User: The target is a LytTR family response regulator from Clostridium botulinum.

Target sequence: MKINIEIEPLCNEIEVKIITPEMNEEVQSILKNLKERKYKQHIVGIKNERIYLLNQNDIYYFYSENKKVFASLKAEDYEVKEKLYELEEELQGTSFIRVSKSVIANMNKVLNLEMFFNGSMCINLINGKKEYASRKFVSRIKKYLECGVG

Starting minibinder: MREVERAVFEFYERNKDRVLDDRDLNLLEEEFLEFSEEYSKDNEEYREYFEEEYEDFLRGKEEFRRLR

A model of the two together, with the target as the first chain:
Amino acid sequence: MKINIEIEPLCNEIEVKIITPEMNEEVQSILKNLKERKYKQHIVGIKNERIYLLNQNDIYYFYSENKKVFASLKAEDYEVKEKLYELEEELQGTSFIRVSKSVIANMNKVLNLEMFFNGSMCINLINGKKEYASRKFVSRIKKYLECGVG
Amino acid sequence: MREVERAVFEFYERNKDRVLDDRDLNLLEEEFLEFSEEYSKDNEEYREYFEEEYEDFLRGKEEFRRLR
């Protein structure tokens, strides 16, 4: 598969051109992934009875507290109606990694990782917030880092 | 669950500079057990969580001894 990218400053939207000798299942799979990718870029957040379309790239982590789930952004948190396991499935293959029973962290927002003597770690986020990964979740973080998915 | 995960995090963070030898580890172990019992006595889910965390504590204690 050959991929070409052209930068056009006057363009109003991203255009995708597929050149193929015939419509087949490979082409249909590419189209399906493009549609799902656009749909997956936003998470619906709720705050003060208002609905916000949250960009995934702005979310630092999701957490569960008091039977509710929240998306934590740079300075504000929004309630999300999905459960953590639903978010984990929806975000599979992205930079979002389940790091504890109550937290899914965006690895693109991690400043650094500090190890504790018991093999667990502190996750320091770019916005100054900190999260904890117990030893059994550390392997998921290490696997992500070795695969370079980012 | 988030409450107890944050409590465990705060335990390790506030004590990260105390681990100097086996005496330090034994004192920290006593503190961990007392701390975890306080959260666990009326909550089965929390007790299961702290049992897992205690296993990790013991593994870290053993690994510390091997490196010395």

Model: All structures and effects on binding here are a prediction model's presumably reasonable guesses, not measurements.

User: The first candidate is Glu13Leu+Val19Ile. In the binder's first helix, Glu13 forms a salt bridge with target Lys130, while loop residue Val19 rests against target Phe117. What happens?

Model: Predicted binding is essentially unchanged, so the starting design remains the current lead. Leu13 meets target Phe116, and Ile19 keeps the Phe117 contact. The new hydrophobic contact may just offset the lost salt bridge.

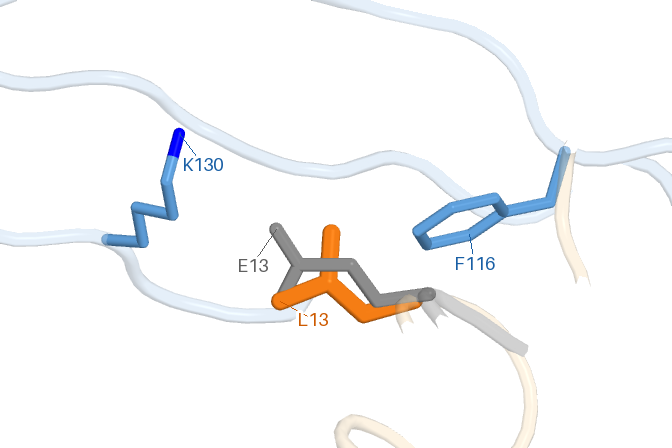
Glu13Leu near target Phe116 and Lys130, with the old side chain gray, the new one orange and target residues blue. In every panel, a dashed line is a polar contact in that particular model; the text goes by what most predictions agree on, which may be fewer bonds.

User: What about Lys16Met+Leu67Ala? Binder Lys16, in the loop, leans on target Phe116; Leu67, in the third helix, has no lasting target contact.

Model: The predicted effect is negative, and both swaps are dropped. Met16 still touches Phe116 and Ala67 stays off the target, so the contacts leave the decline unexplained.

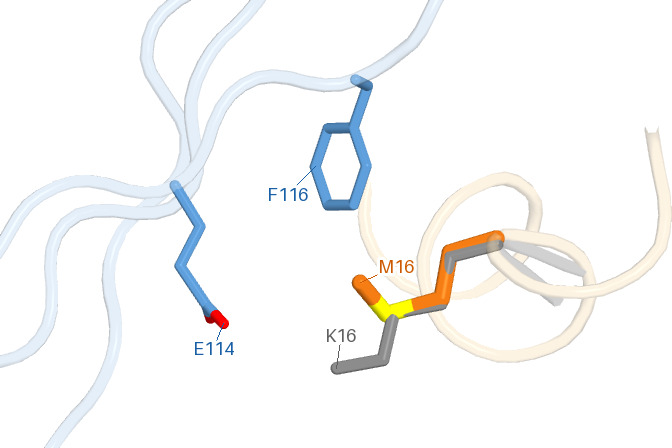
Lys16Met beside target Glu114 and Phe116.

User: Suppose Glu13Leu+Val19Ile returns within Phe9Asn+Glu13Leu+Val19Ile+Leu27Glu. Binder Phe9, in the first helix, touches target Phe116, Cys122, Lys130 and Tyr132. Leu27, in the second, makes no regular contact.

Model: This is expected to be a stronger binder and becomes the current lead. Asn9 keeps the contacts with target Cys122 and Tyr132, Leu13 covers Phe116 and Cys122, and Ile19 stays on Phe117. Glu27 remains off the target. Since the repeated pair was neutral alone, the gain seems to need one or both added swaps. Perhaps the smaller Asn9 lets Leu13 settle onto the hydrophobic patch.

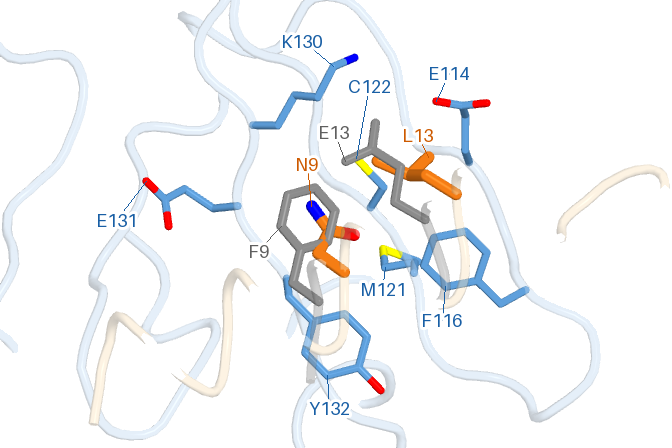
Phe9Asn and Glu13Leu with target Phe116, Cys122, Lys130 and Tyr132.

User: How does Arg2His+Arg68Gln fare? Binder Arg2, in the first helix, hydrogen-bonds to target Tyr61, lies against Tyr63 and forms salt bridges with Glu65 and Glu131. Terminal Arg68 has no stable contact.

Model: It is superior by the score and takes over as the current lead. His2 fits against target Tyr63, Val103 and Glu131, hydrogen-bonding to the last. A compact ring may suit this partly hydrophobic spot, though Gln68, still off the target, could also contribute.

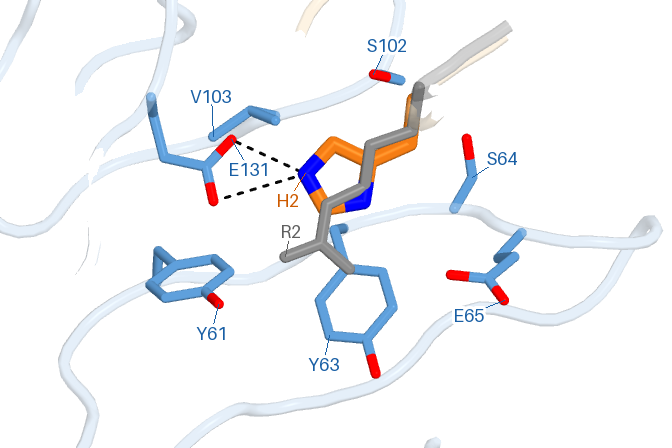
Arg2His among target Tyr61, Tyr63, Glu65, Val103 and Glu131.

User: And Val8Trp+Asn9Gly? Both binder residues touch target Tyr132 from the first helix, and Asn9 also reaches Cys122.

Model: The predicted effect is strongly negative. Trp8 finds no lasting contact, Gly9 only grazes Tyr132, and binder Tyr12 and Glu53 lose their packing and hydrogen bond to it, respectively. Tryptophan may be too bulky here, and glycine may loosen the helix.

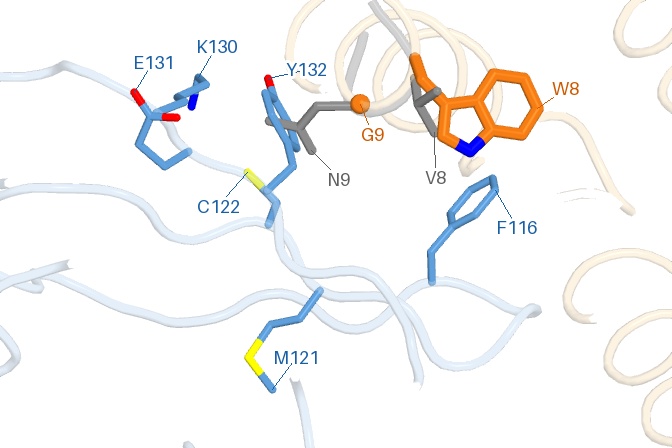
Val8Trp and Asn9Gly near target Cys122 and Tyr132.

User: Take His2Gly+Glu5His+Val8Phe+Asn9Asp. Binder His2 sits by target Tyr63, Val103 and Glu131, and Val8 and Asn9 by Tyr132. Glu5 hydrogen-bonds to target Ser100, Ser102 and the backbone of Lys101 and Ser102.

Model: This is expected to be a far weaker binder, and the model cannot place it reliably. Losing the Glu5 network is a plausible cause, but the swaps cannot be separated.

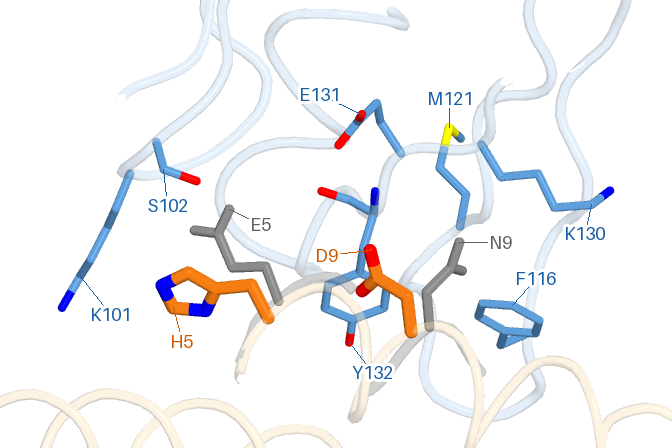
Glu5His and Asn9Asp, overlaid on the earlier design's pose, near target Lys101, Ser102 and Tyr132.

User: What of His2Gln+Leu13Met+Arg59Met+Glu63Leu? Binder His2 bonds to target Glu131, and Leu13 covers Phe116 and Cys122. From the third helix, Arg59 lies against target Arg135 and Glu63 forms a salt bridge with it.

Model: It is inferior by the score. Gln2 and Met13 largely preserve the old contacts, but Met59 and Leu63 only brush Arg135. The missing charge pair may be the cost.

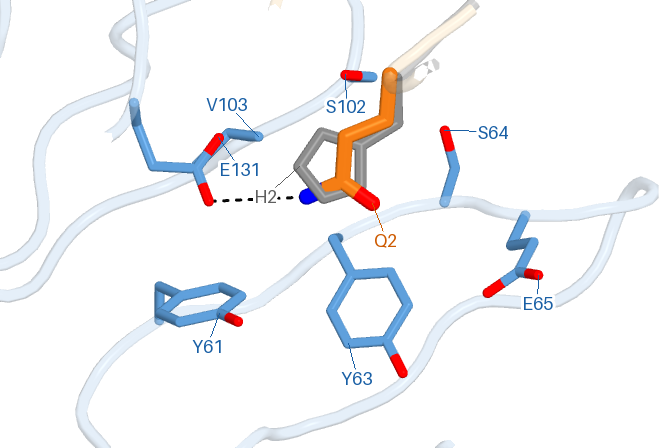
His2Gln beside target Tyr63, Val103 and Glu131.

User: Consider Glu5Arg+Tyr12Leu+Glu52Ile+Gly60Asp. Binder Glu5 holds the target's Ser100–Ser102 stretch. Tyr12, on the same helix, touches target Phe116, Phe117 and Tyr132 and hydrogen-bonds to Asn118. In the third helix, Glu52 pairs with target Lys136, and Gly60 skims Phe117 and Asn118.

Model: It is predicted to bind much more weakly, with no dependable placement. Arginine cannot accept hydrogen bonds as glutamate does, and leucine lacks tyrosine's ring and hydroxyl; either could matter.

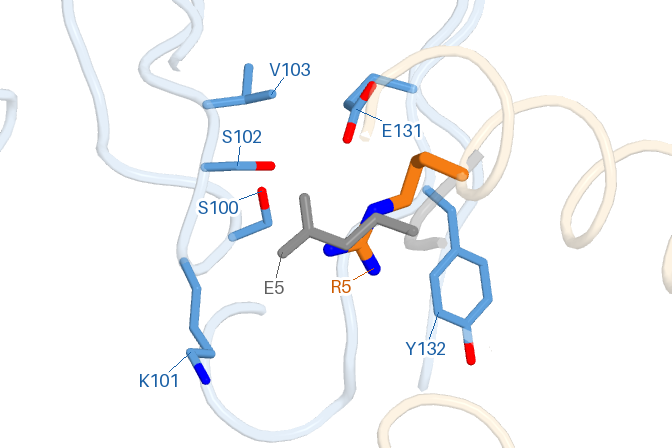
Glu5Arg near target Ser100, Lys101 and Ser102.

User: How about Ile19Met+Asp56Glu? Binder Ile19 touches target Phe117, and Asp56, in the third helix, touches Arg135.

Model: The predicted effect is negative. Glu56 gains a salt bridge to target Arg135, but binder Arg59 loses its contact there. Met19 leaves Phe117, although binder Leu20 now meets it. The new bridge apparently does not outweigh these rearrangements.

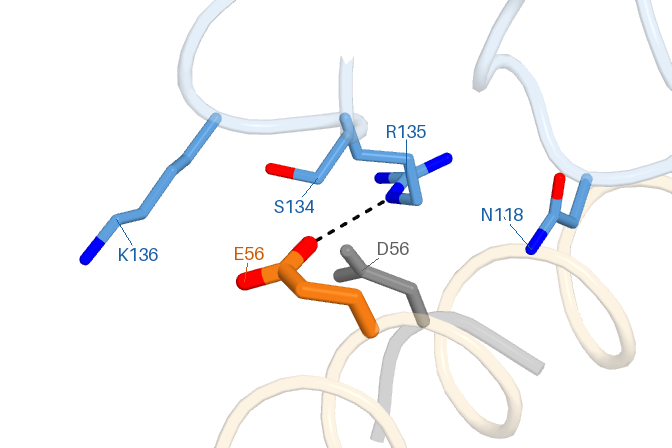
Asp56Glu beside target Arg135 and Lys136.

User: Now Glu52Arg+Glu53Leu+Asp56Glu+Glu63Arg, all in the binder's third helix. Glu52 and Glu63 pair with target Lys136 and Arg135, respectively, Asp56 touches Arg135, and Glu53 hydrogen-bonds to Tyr132.

Model: By the score, this is far inferior. Neither new arginine holds the target, and Leu53 only grazes Tyr132 and Ser134, although Glu56 bonds to the Arg135 backbone. Positive charges facing a positive patch probably repel.

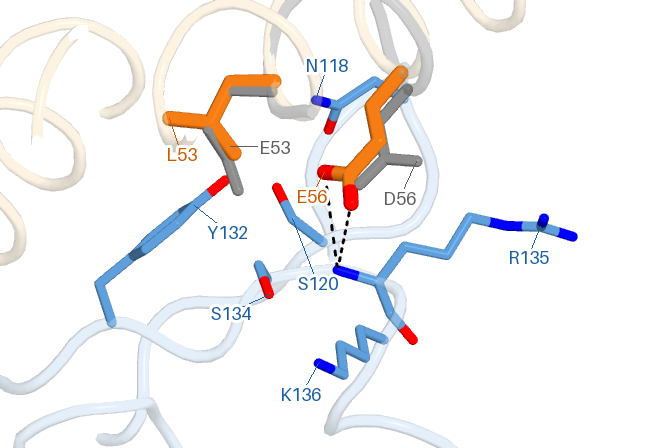
Glu53Leu and Asp56Glu near target Tyr132, Ser134 and Arg135.

User: What does Glu5Gln+Lys16Pro do? Binder Glu5 bonds to target side chains and backbone at Ser100–Ser102, and in the current lead Lys16 forms a salt bridge with target Glu114.

Model: A weaker binder is expected. Gln5 keeps the bonds to both serine side chains but loses those to the backbone, and Pro16 gives up the salt bridge. An amide probably accepts backbone hydrogen bonds less well than a carboxylate, though proline may share the blame.

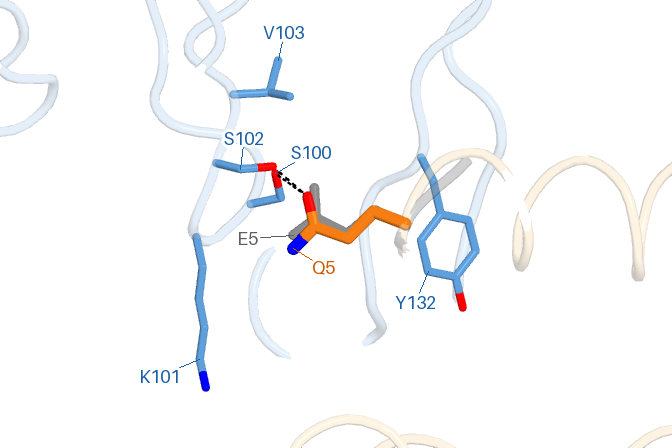
Glu5Gln beside target Ser100, Lys101 and Ser102.

User: And Arg6Gln+Glu30Pro? Binder Arg6, in the first helix, hydrogen-bonds to target Tyr61 and pairs with Glu131. Glu30, in the second, has no persistent contact.

Model: The predicted effect is neutral, and the current lead stays. Gln6 hydrogen-bonds to target Glu131 and the Lys130 backbone, which may compensate for the lost charge pair. Pro30 remains off the target.

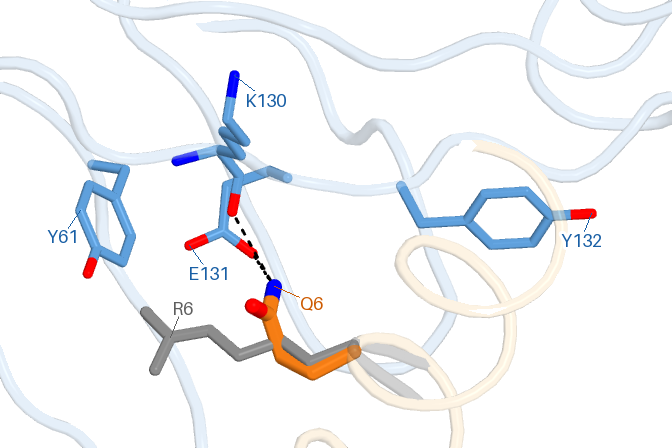
Arg6Gln with target Tyr61, Lys130 and Glu131.

User: What about His2Asn+Phe57Ser+Gly60Asp+Glu63Tyr? Binder His2 nestles by target Tyr63 and Val103. In the third helix, Phe57 rests on target Phe117, Gly60 skims it, and Glu63 pairs with Arg135.

Model: Predicted binding is much weaker, and the arrangement of the complex is uncertain. Replacing an aromatic ring and adding a charge beside target Phe117 may spoil that hydrophobic contact.

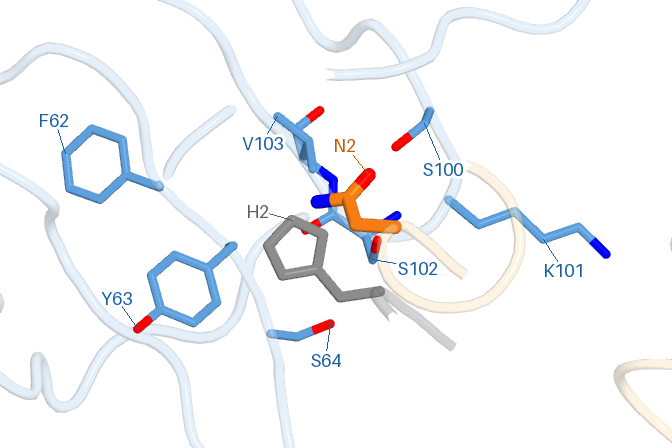
His2Asn, superimposed on the earlier design's pose, near target Tyr63 and Val103.

User: Suppose the swaps are Glu5Tyr+Tyr12Val+Ile19Val+Glu52Leu. Binder Glu5 holds target Ser100–Ser102, Tyr12 spans Phe116, Phe117 and Tyr132, Ile19 touches Phe117, and Glu52 pairs with Lys136.

Model: The predicted effect is heavily negative, with no trustworthy binding position. Val19 was tolerated in the starting design, so suspicion falls on the two lost carboxylates and the lost aromatic ring.

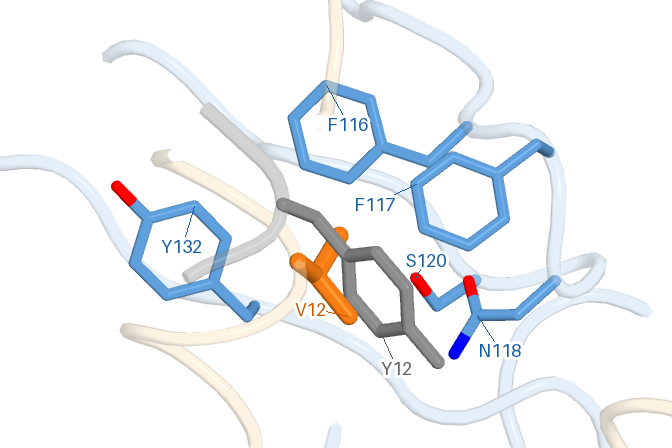
Tyr12Val among target Phe116, Phe117, Asn118 and Tyr132.

User: How does Arg6Lys+Val8Ile+Glu53Phe+Asp56Asn compare? Binder Arg6 engages target Tyr61 and Glu131, Val8 and Glu53 touch Tyr132, and Asp56 touches Arg135.

Model: It is far inferior by the score and cannot be positioned with confidence. Larger side chains at binder positions 8 and 53 might crowd target Tyr132, while two negative charges vanish near Arg135.

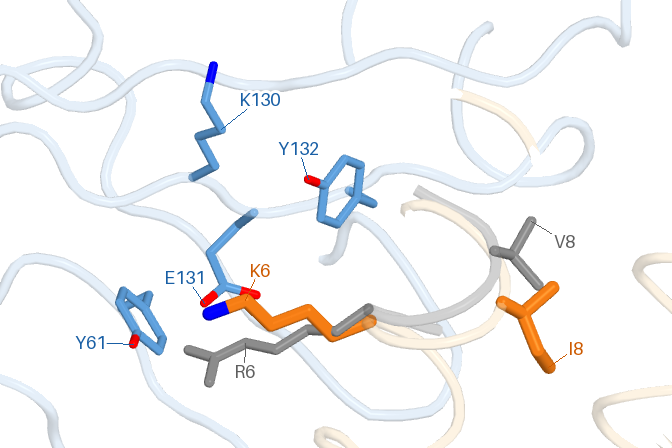
Arg6Lys and Val8Ile near target Tyr61, Glu131 and Tyr132.

User: Take Glu5Gln+Arg6Glu+Leu25Ile+Glu63Lys. Binder Glu5 bonds to target Ser100–Ser102, Arg6 pairs with Glu131, second-helix Leu25 touches Phe117, and Glu63 pairs with Arg135.

Model: A much weaker binder is expected, and no reliable complex emerges. The two charge reversals would turn salt bridges into repulsions, probably compounding any cost of Gln5.

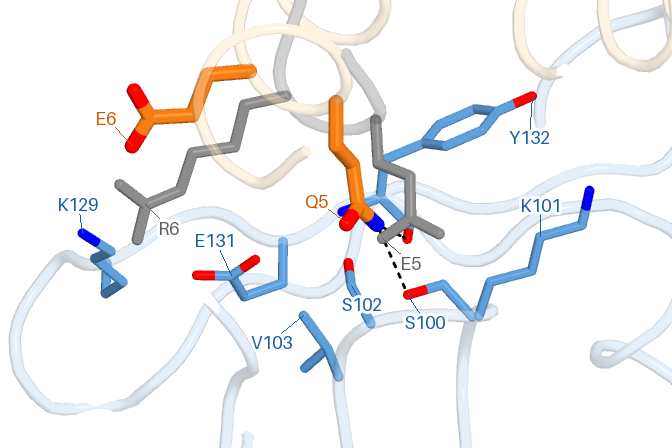
Glu5Gln and Arg6Glu near target Ser100, Ser102 and Glu131.

User: What of Arg6Tyr+Val8Thr+Tyr12Phe+Gly60Ala? Binder Arg6 pairs with target Glu131, Val8 touches Tyr132, Tyr12 hydrogen-bonds to Asn118 amid the aromatic rings, and Gly60 skims Phe117.

Model: It is predicted to bind far more weakly, and the binder shifts. Tyr6 meets target Lys130, Glu131 and Tyr132, and Ala60 meets Phe117, but Thr8 loses contact. Phe12 loses the Asn118 hydrogen bond and its contacts with Phe117 and Tyr132. The tyrosine hydroxyl may help hold the binder in position, though no candidate tests that alone.

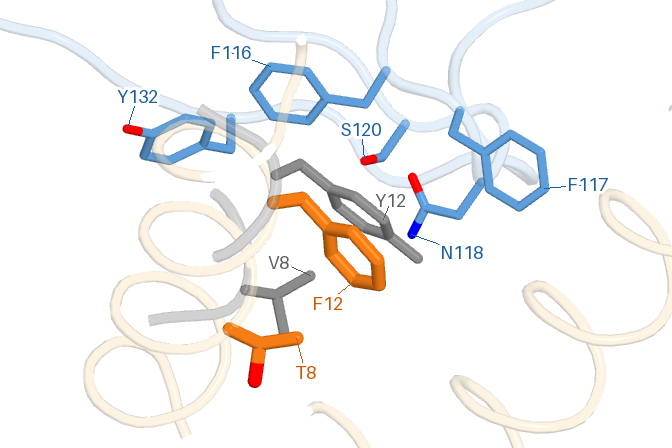
Val8Thr and Tyr12Phe with target Phe116, Phe117, Asn118 and Tyr132.

User: And Leu13Ile+Tyr49Arg+Glu52Asp+Glu53Arg? Binder Leu13 covers target Phe116 and Cys122. In the third helix, Tyr49 lies against target Lys101, Glu52 pairs with Lys136, and Glu53 bonds to Tyr132.

Model: The predicted effect is sharply negative, leaving the binder's placement unresolved. Two added arginines near target Lys101 and Lys136 plausibly cause repulsion.

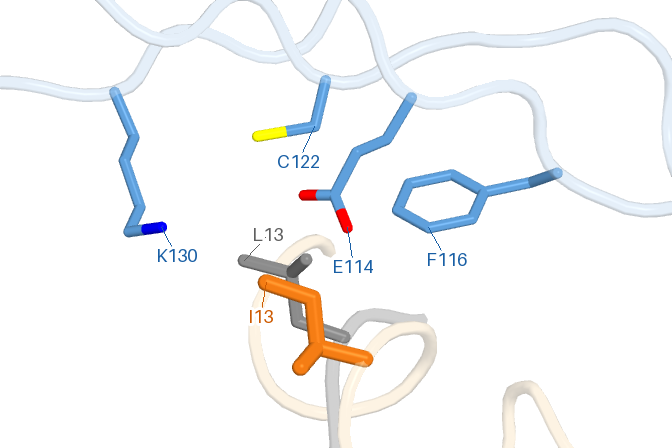
Leu13Ile beside target Phe116 and Cys122.

User: Which design is best overall?

Model: The current lead, carrying Arg2His+Phe9Asn+Glu13Leu+Val19Ile+Leu27Glu+Arg68Gln. It is predicted to bind far more tightly than the start, with a confidently modelled interface.

Final sequence: MHEVERAVNEFYLRNKDRILDDRDLNELEEEFLEFSEEYSKDNEEYREYFEEEYEDFLRGKEEFRRLQ

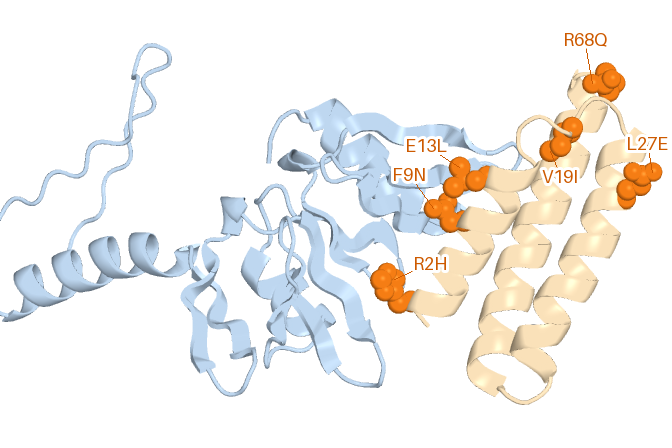
The final complex, with the target pale blue, the binder pale orange and side chains differing from the start as orange spheres.

User: What does this target want from a binder?

Model: With the caveat that swaps always come in groups, the predictions favor a first helix with His2 against target Tyr63, Val103 and Glu131, a carboxylate at position 5 for target Ser100–Ser102, and a hydrogen-bond donor, arginine or glutamine, at position 6 for target Glu131. Modestly sized Val8 and Asn9 suit target Tyr132.

They also favor hydrophobic cover for target Phe116 and Phe117 from binder Tyr12, Leu13, Ile19, Leu25 and Phe57, with the Tyr12 hydroxyl reaching target Asn118 and Lys16 pairing with target Glu114. In the third helix, acidic side chains at 52, 56 and 63 complement target Arg135 and Lys136, while Glu53 bonds to target Tyr132.

The predictions argue against putting positive charges at those acidic positions, crowding target Tyr132, or giving up binder Glu5 or Tyr12.